Biochemist: The target is ferrous iron transport protein A, from the PVC group: MTTVHHSHQTHHPAPHHAGVPLTHTRPGQRIRVIAVDAGHALVARLCALGLTPGITAEVVAVGAGPVVLNVMGSRIVLGHGMADQVRVRLAPVASPAR

The starting antibody Fv is: VH: QVQLVQSGAEVKKPGSSVKVSCKASGGSLKYSTISWVRQAPGQGLEWMGWIFIEDILINYAQKFQGRVIITADESSNTAYMELNSLKSEDTAVYYCAKSTLQPLLEGVYILTFEFEIWGQGTMVTVSS VL: DIVLTQTPLSLPVSLGDQASISCRSSQSVLDSNGNREFHWYLQKPGQSPKLLIYKTSNRASGVPDRFSGSGSGTDFTLKISRVEAEDLGVYFCSQDYFPLTETFGAGTKLELK

Structural biologist: All the structures and binding changes here are computed predictions, not measurements.

Biochemist: Numbering each chain sequentially, would you keep the variant with heavy-chain G107V and light-chain S32G, or drop it?

Structural biologist: Drop it; predicted binding suffers. Heavy-chain Gly107, in CDR-H3, makes a backbone hydrogen bond with target Gly79, while light-chain Ser32, in CDR-L1, has no stable contact. Branched valine may strain that backbone pairing, but the variant cannot be placed reliably, so the cause is uncertain.

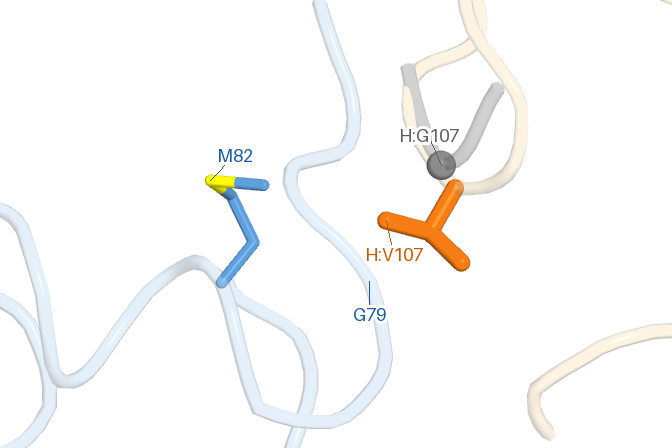
Heavy-chain G107V near target Gly79 and Met82, with the old side chain gray, the new orange and the target blue. These views use one predicted model apiece and draw its polar contacts as dashes; the description keeps to bonds found in a majority of the models.

Biochemist: Do heavy-chain L105I and V108T weaken or strengthen the grip?

Structural biologist: They greatly weaken the predicted grip, leaving no dependable pose. In the starting CDR-H3, Leu105 rests against target Arg45 and Leu49, and Val108 against target Leu49, Leu78 and Met82. Threonine's hydroxyl probably suits this greasy patch poorly, though isoleucine's different branching could also matter.

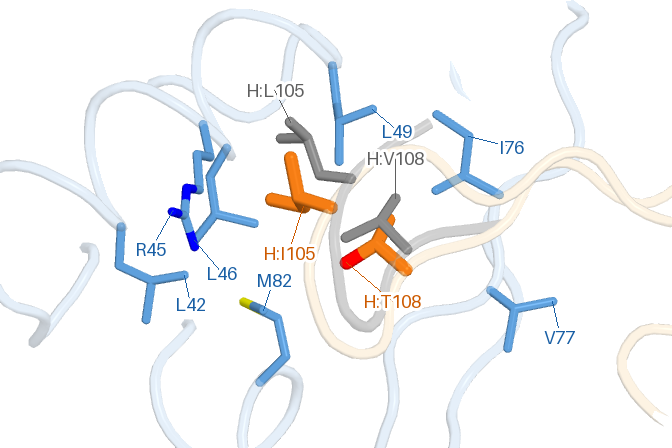
Heavy-chain L105I and V108T with target Arg45, Leu49 and Met82.

Biochemist: Should I expect heavy-chain L57F with light-chain S32D to leave binding intact, or change it?

Structural biologist: Expect it to stay intact. In CDR-H2, Leu57 touches target Pro66, and the larger phenylalanine also reaches Ala61, Gly63 and Val68. Light-chain Asp32 makes no lasting contact. The extra packing brings no evident benefit, so the starting design remains the running best.

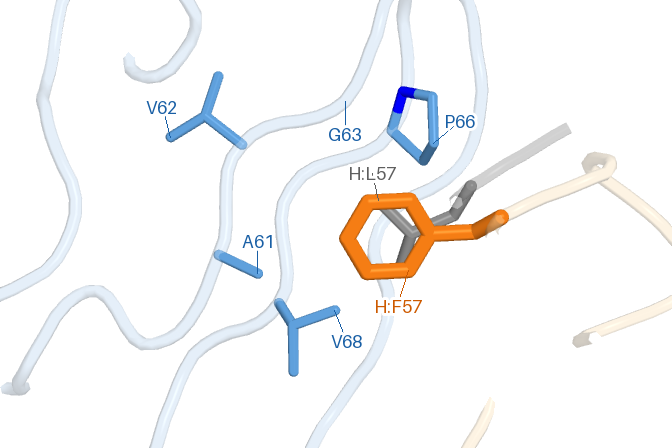
Heavy-chain L57F with target Ala61, Gly63, Pro66 and Val68.

Biochemist: Give me a call on light-chain D96G with L100M: keep, cut, or indifferent?

Structural biologist: Cut; modelled binding worsens, and the pose becomes uncertain. In CDR-L3, Asp96 holds target Arg75 through a salt bridge and a backbone hydrogen bond, while Leu100 lies against target Val60 and Arg75. Losing the negative charge is a plausible cause, though methionine may contribute.

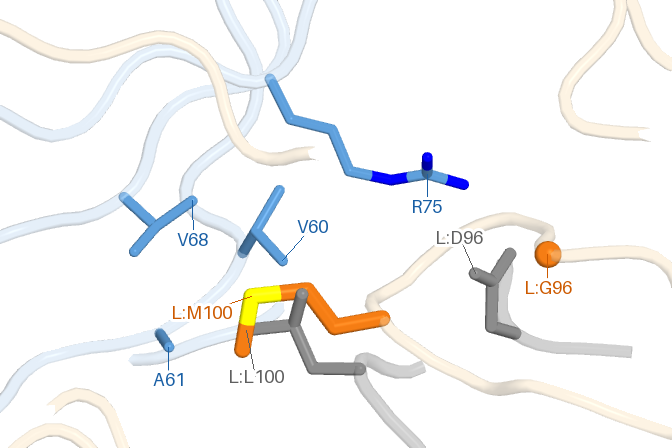
Light-chain D96G and L100M with target Val60 and Arg75.

Biochemist: Is the variant with heavy-chain F52I and L105F likely to gain or lose affinity?

Structural biologist: It is predicted to gain, and becomes the running best. Heavy-chain Phe105 keeps leucine's contacts with target Arg45 and Leu49 and adds Leu42 and Leu46, while Ile52 in CDR-H2 only grazes target Val77, where phenylalanine made fuller contact. A broad ring covering the helix's hydrophobic face may explain the gain, but neither replacement is tested alone.

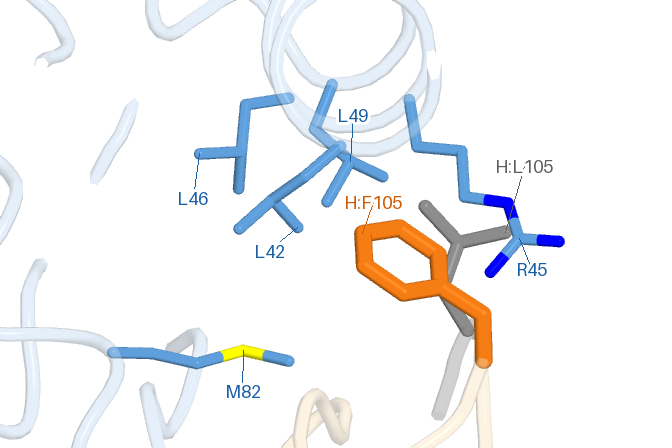
Heavy-chain L105F with target Leu42, Arg45, Leu46 and Leu49.

Biochemist: Should I expect heavy-chain Y109S with light-chain D31M to boost binding?

Structural biologist: Yes, a boost is predicted, and both carry forward. Ser109 in CDR-H3 keeps the backbone hydrogen bond to target Val77 but loses tyrosine's packing there. Met31 in CDR-L1 touches target Gly73, as aspartate did, and also Arg75. That arginine additionally gains contact with light-chain Glu37 and recovers a hydrogen bond to light-chain Asp96 lost in the previous variant, so better enclosure of it may be what helps.

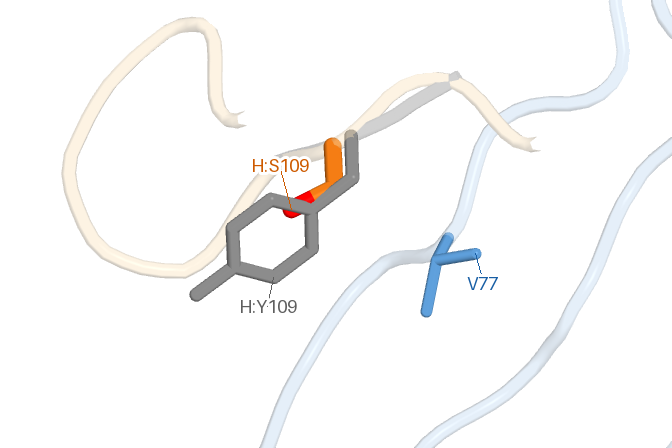
Heavy-chain Y109S with target Val77.

Biochemist: Would you keep or drop heavy-chain D55N with light-chain S32R?

Structural biologist: Either way; computed binding doesn't shift, so the running best stands. Asn55 in CDR-H2 meets target Pro66 just as aspartate does. Light-chain Arg32 adds hydrogen bonds to the backbones of target Leu49 and Met72, but light-chain Leu100 leaves target Val60 and Arg75, perhaps cancelling the benefit.

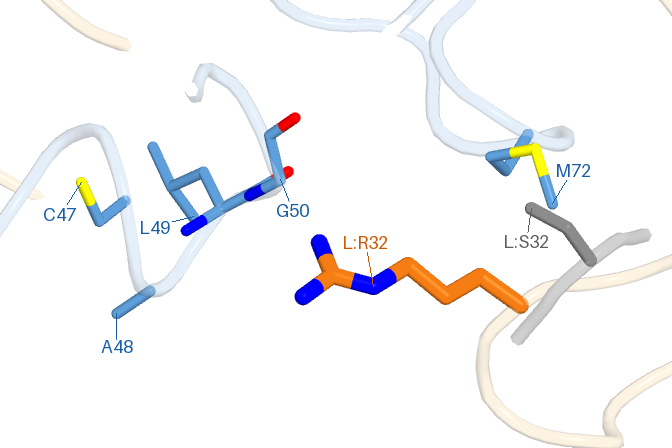
Light-chain S32R near target Leu49 and Met72, with the old binder laid onto the new pose.

Biochemist: Do heavy-chain I52V and F105E strengthen or weaken the hold?

Structural biologist: They weaken it, in the prediction. Heavy-chain Glu105 forms a salt bridge with target Arg45 and still touches Leu42, but loses Leu49. The shorter heavy-chain Val52 has no consistent contact. A charge pair seems a poor substitute for hydrophobic coverage here.

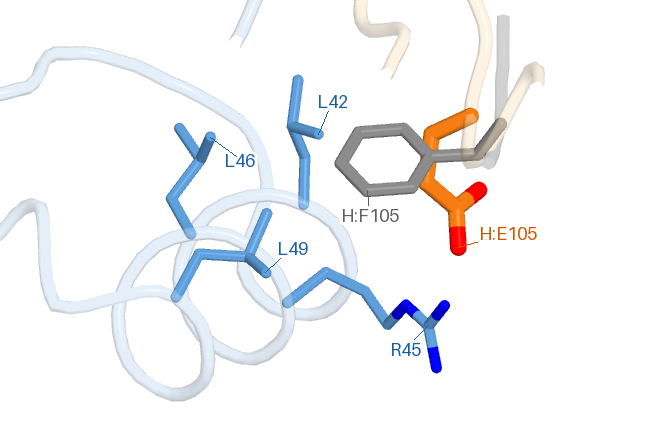
Heavy-chain F105E with target Leu42, Arg45 and Leu49.

Biochemist: Will heavy-chain F105R and G107P leave binding intact, or change it?

Structural biologist: They change predicted binding, much for the worse, and no trustworthy pose emerges. Arginine puts a charge where phenylalanine covers target Leu42 and Leu49, beside the already positive Arg45. Proline restricts the backbone and lacks an amide hydrogen, which could disrupt pairing with target Gly79. Either might be responsible.

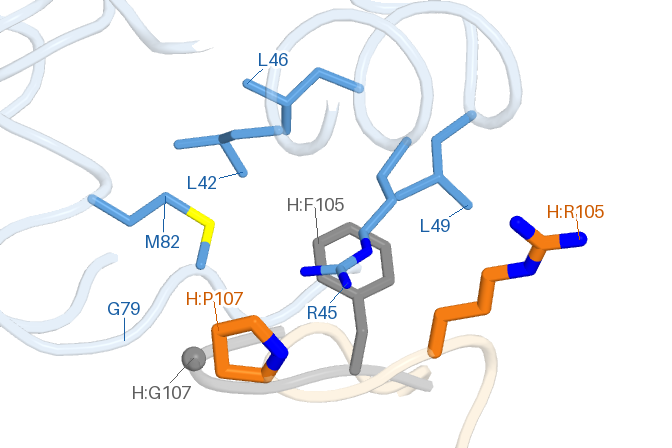
Heavy-chain F105R and G107P with target Leu42, Arg45, Leu49 and Gly79.

Biochemist: Your call on light-chain E37Q: keep, cut, or indifferent?

Structural biologist: Indifferent; modelled binding is flat, and glutamate stays. Glu37 in CDR-L1 leans on target Arg75, whereas glutamine hardly reaches it. This charge appears dispensable, perhaps because light-chain Asp96 already pairs with the arginine.

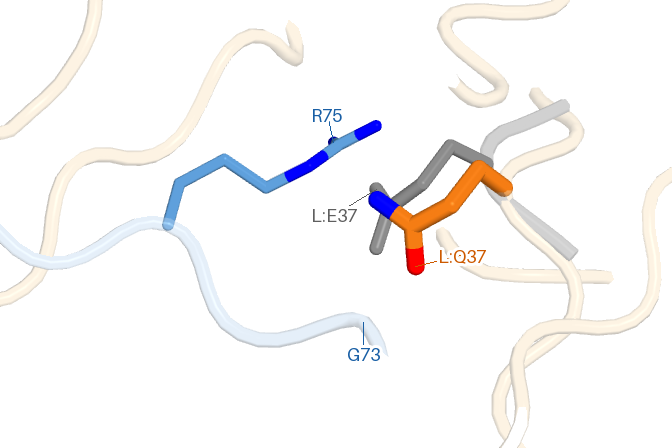
Light-chain E37Q with target Gly73 and Arg75.

Biochemist: Assess whether heavy-chain D55V with I110L is likely to gain or lose affinity.

Structural biologist: A gain is predicted, making this the running best. Heavy-chain Val55 retains the contact with target Pro66 and adds Val77, nonpolar neighbours that plausibly prefer valine to a carboxylate. Position 110 in CDR-H3 only brushes target Arg75 before and after, so contacts don't reveal its share.

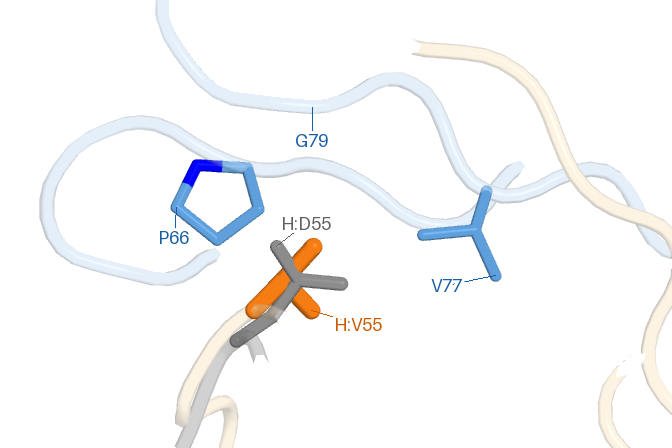
Heavy-chain D55V with target Pro66 and Val77.

Biochemist: Should I expect a boost from heavy-chain V108Y and L111I?

Structural biologist: No, expect a decline. Heavy-chain Tyr108 keeps target Leu78 and trades Met82 for Leu46, Leu49 and Ile76. Ile111, also in CDR-H3, keeps its backbone bond to target Arg75 and adds packing with Val68 and Val77. These contacts don't explain the decline, though tyrosine may be too bulky.

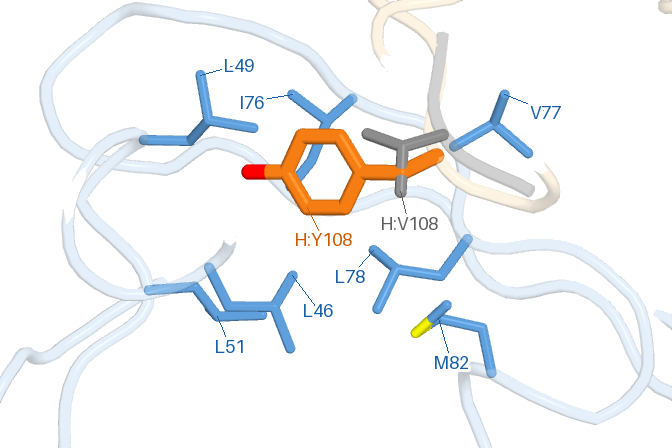
Heavy-chain V108Y with target Leu46, Leu49, Ile76, Leu78 and Met82.

Biochemist: Would you keep light-chain F98A or drop it?

Structural biologist: Either way; predicted binding holds, and the running best is unchanged. Phe98 in CDR-L3 lies against target Glu58, while alanine merely skims target Arg75. A ring against that charged residue apparently contributes little.

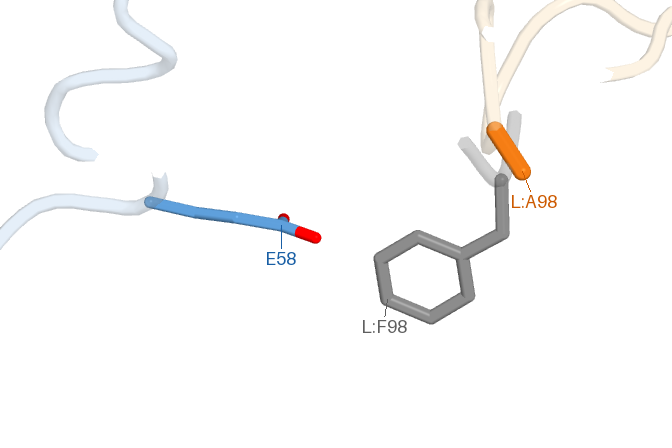
Light-chain F98A with target Glu58.

Biochemist: Does heavy-chain V55S with light-chain N33K weaken or strengthen the grip?

Structural biologist: Neither; the computed grip is essentially unchanged, and they aren't adopted. Heavy-chain Ser55 keeps target Pro66 but loses Val77. Lys33 in CDR-L1 keeps target Met72 but loses asparagine's hydrogen bond to Gly73. New contacts from heavy-chain Leu57 to target Val62 and Val68 may compensate, and valine at 55 seems not to be essential.

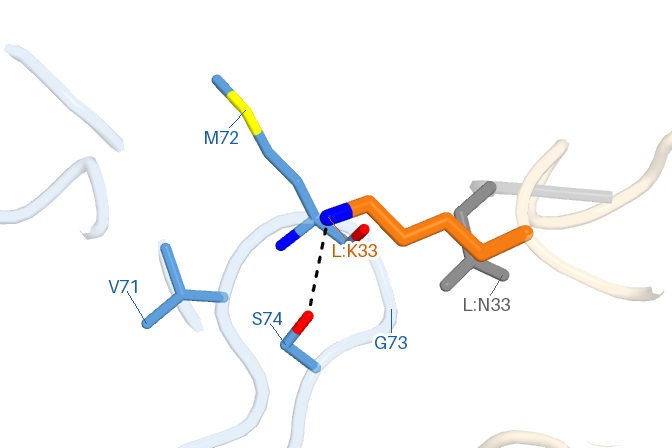
Light-chain N33K with target Met72 and Gly73.

Biochemist: Should heavy-chain S109Y leave binding intact, or change it?

Structural biologist: Expect a change for the better, giving a new running best. The restored tyrosine lies against target Val77 while preserving the backbone hydrogen bond. This suggests the earlier paired gain came from light-chain D31M despite the serine, although other residues have changed since.

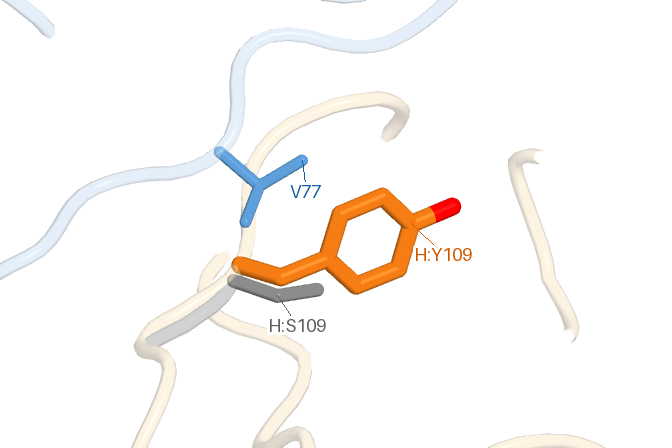
Heavy-chain S109Y with target Val77.

Biochemist: Keep, cut, or indifferent on heavy-chain Y109H?

Structural biologist: Cut; predicted binding worsens. Histidine retains both the hydrogen bond and the packing with target Val77, so the contacts offer no explanation. Its smaller, more polar ring may cover valine less well, consistent with serine also trailing tyrosine.

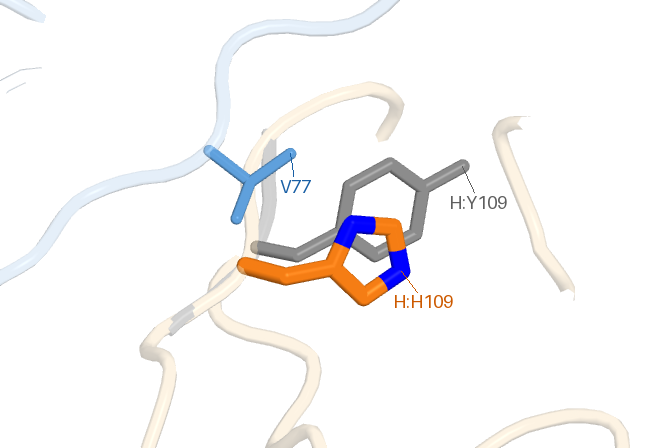
Heavy-chain Y109H with target Val77.

Biochemist: Is heavy-chain G107H with light-chain R36K likely to gain or lose affinity?

Structural biologist: Likely neither; modelled affinity holds, and the running best stays. Heavy-chain His107 preserves the backbone bond to target Gly79 and adds packing with Gly79 and Met82. Position 36 in CDR-L1 has no persistent contact either way. So glycine isn't required at 107, and any trouble with valine or proline may reflect their backbone constraints.

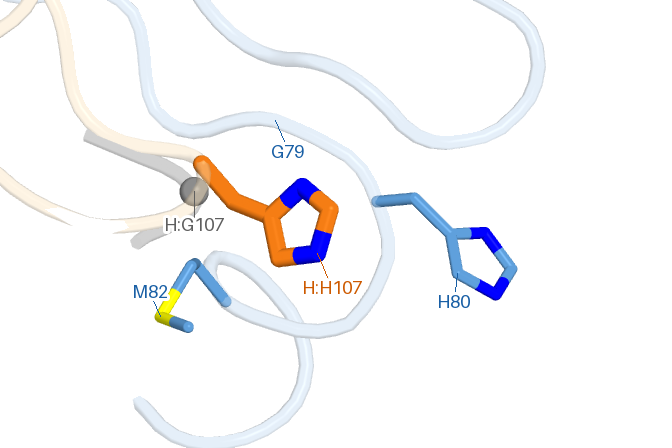
Heavy-chain G107H with target Gly79, His80 and Met82.

Biochemist: Should I expect heavy-chain F113M with light-chain N33G to boost binding?

Structural biologist: No, expect no change, and neither is carried forward. Phe113 in CDR-H3 only grazes target Arg75, and methionine loses even that. Light-chain Gly33 gives up most of asparagine's contact with target Gly73. Both positions look peripheral.

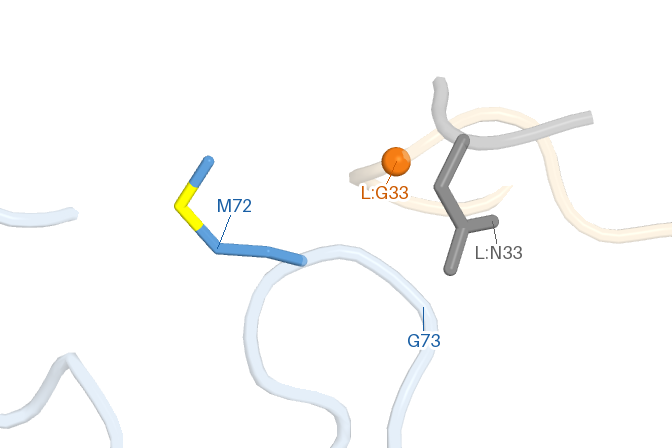
Light-chain N33G near target Met72 and Gly73, with the old binder laid onto the new pose.

Biochemist: Which design is best overall?

Structural biologist: The one with heavy-chain F52I, D55V, L105F and I110L plus light-chain D31M. Its interface is confidently modelled, and its predicted binding is far better than at the start.

Its sequence is: VH: QVQLVQSGAEVKKPGSSVKVSCKASGGSLKYSTISWVRQAPGQGLEWMGWIIIEVILINYAQKFQGRVIITADESSNTAYMELNSLKSEDTAVYYCAKSTLQPLFEGVYLLTFEFEIWGQGTMVTVSS VL: DIVLTQTPLSLPVSLGDQASISCRSSQSVLMSNGNREFHWYLQKPGQSPKLLIYKTSNRASGVPDRFSGSGSGTDFTLKISRVEAEDLGVYFCSQDYFPLTETFGAGTKLELK

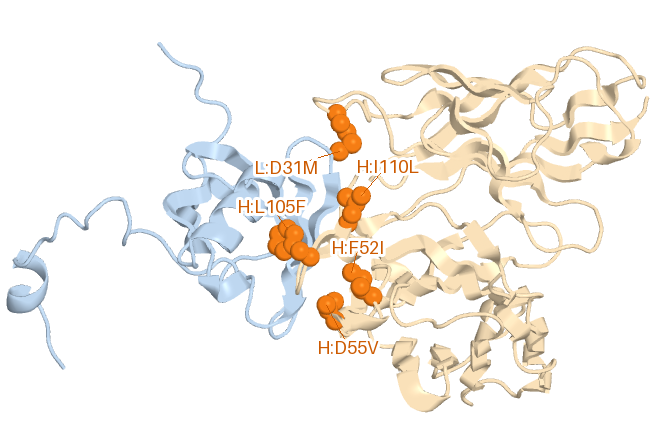
The final complex, with the target pale blue, the binder pale orange and side chains that differ from the start as orange spheres.

Biochemist: What does this target want from a binder?

Structural biologist: The predictions favor a CDR-H3 that pairs with the target's strand, with heavy-chain 107, 109 and 111 making backbone bonds to target Gly79, Val77 and Arg75. Around that pairing, they favor heavy-chain Phe105 over the target's helical leucines, compact Val108 against target Leu78 and Met82, and Tyr109 over target Val77. Only the tyrosine's benefit is isolated by single replacements. On the light chain, they favor acidic Asp96 facing target Arg75, and probably methionine at 31.

They argue against charge at heavy-chain 105, polar or bulky residues at 108, valine or proline at 107, and losing light-chain Asp96, though each warning rests on paired replacements. Additional contacts alone don't reliably improve predicted binding.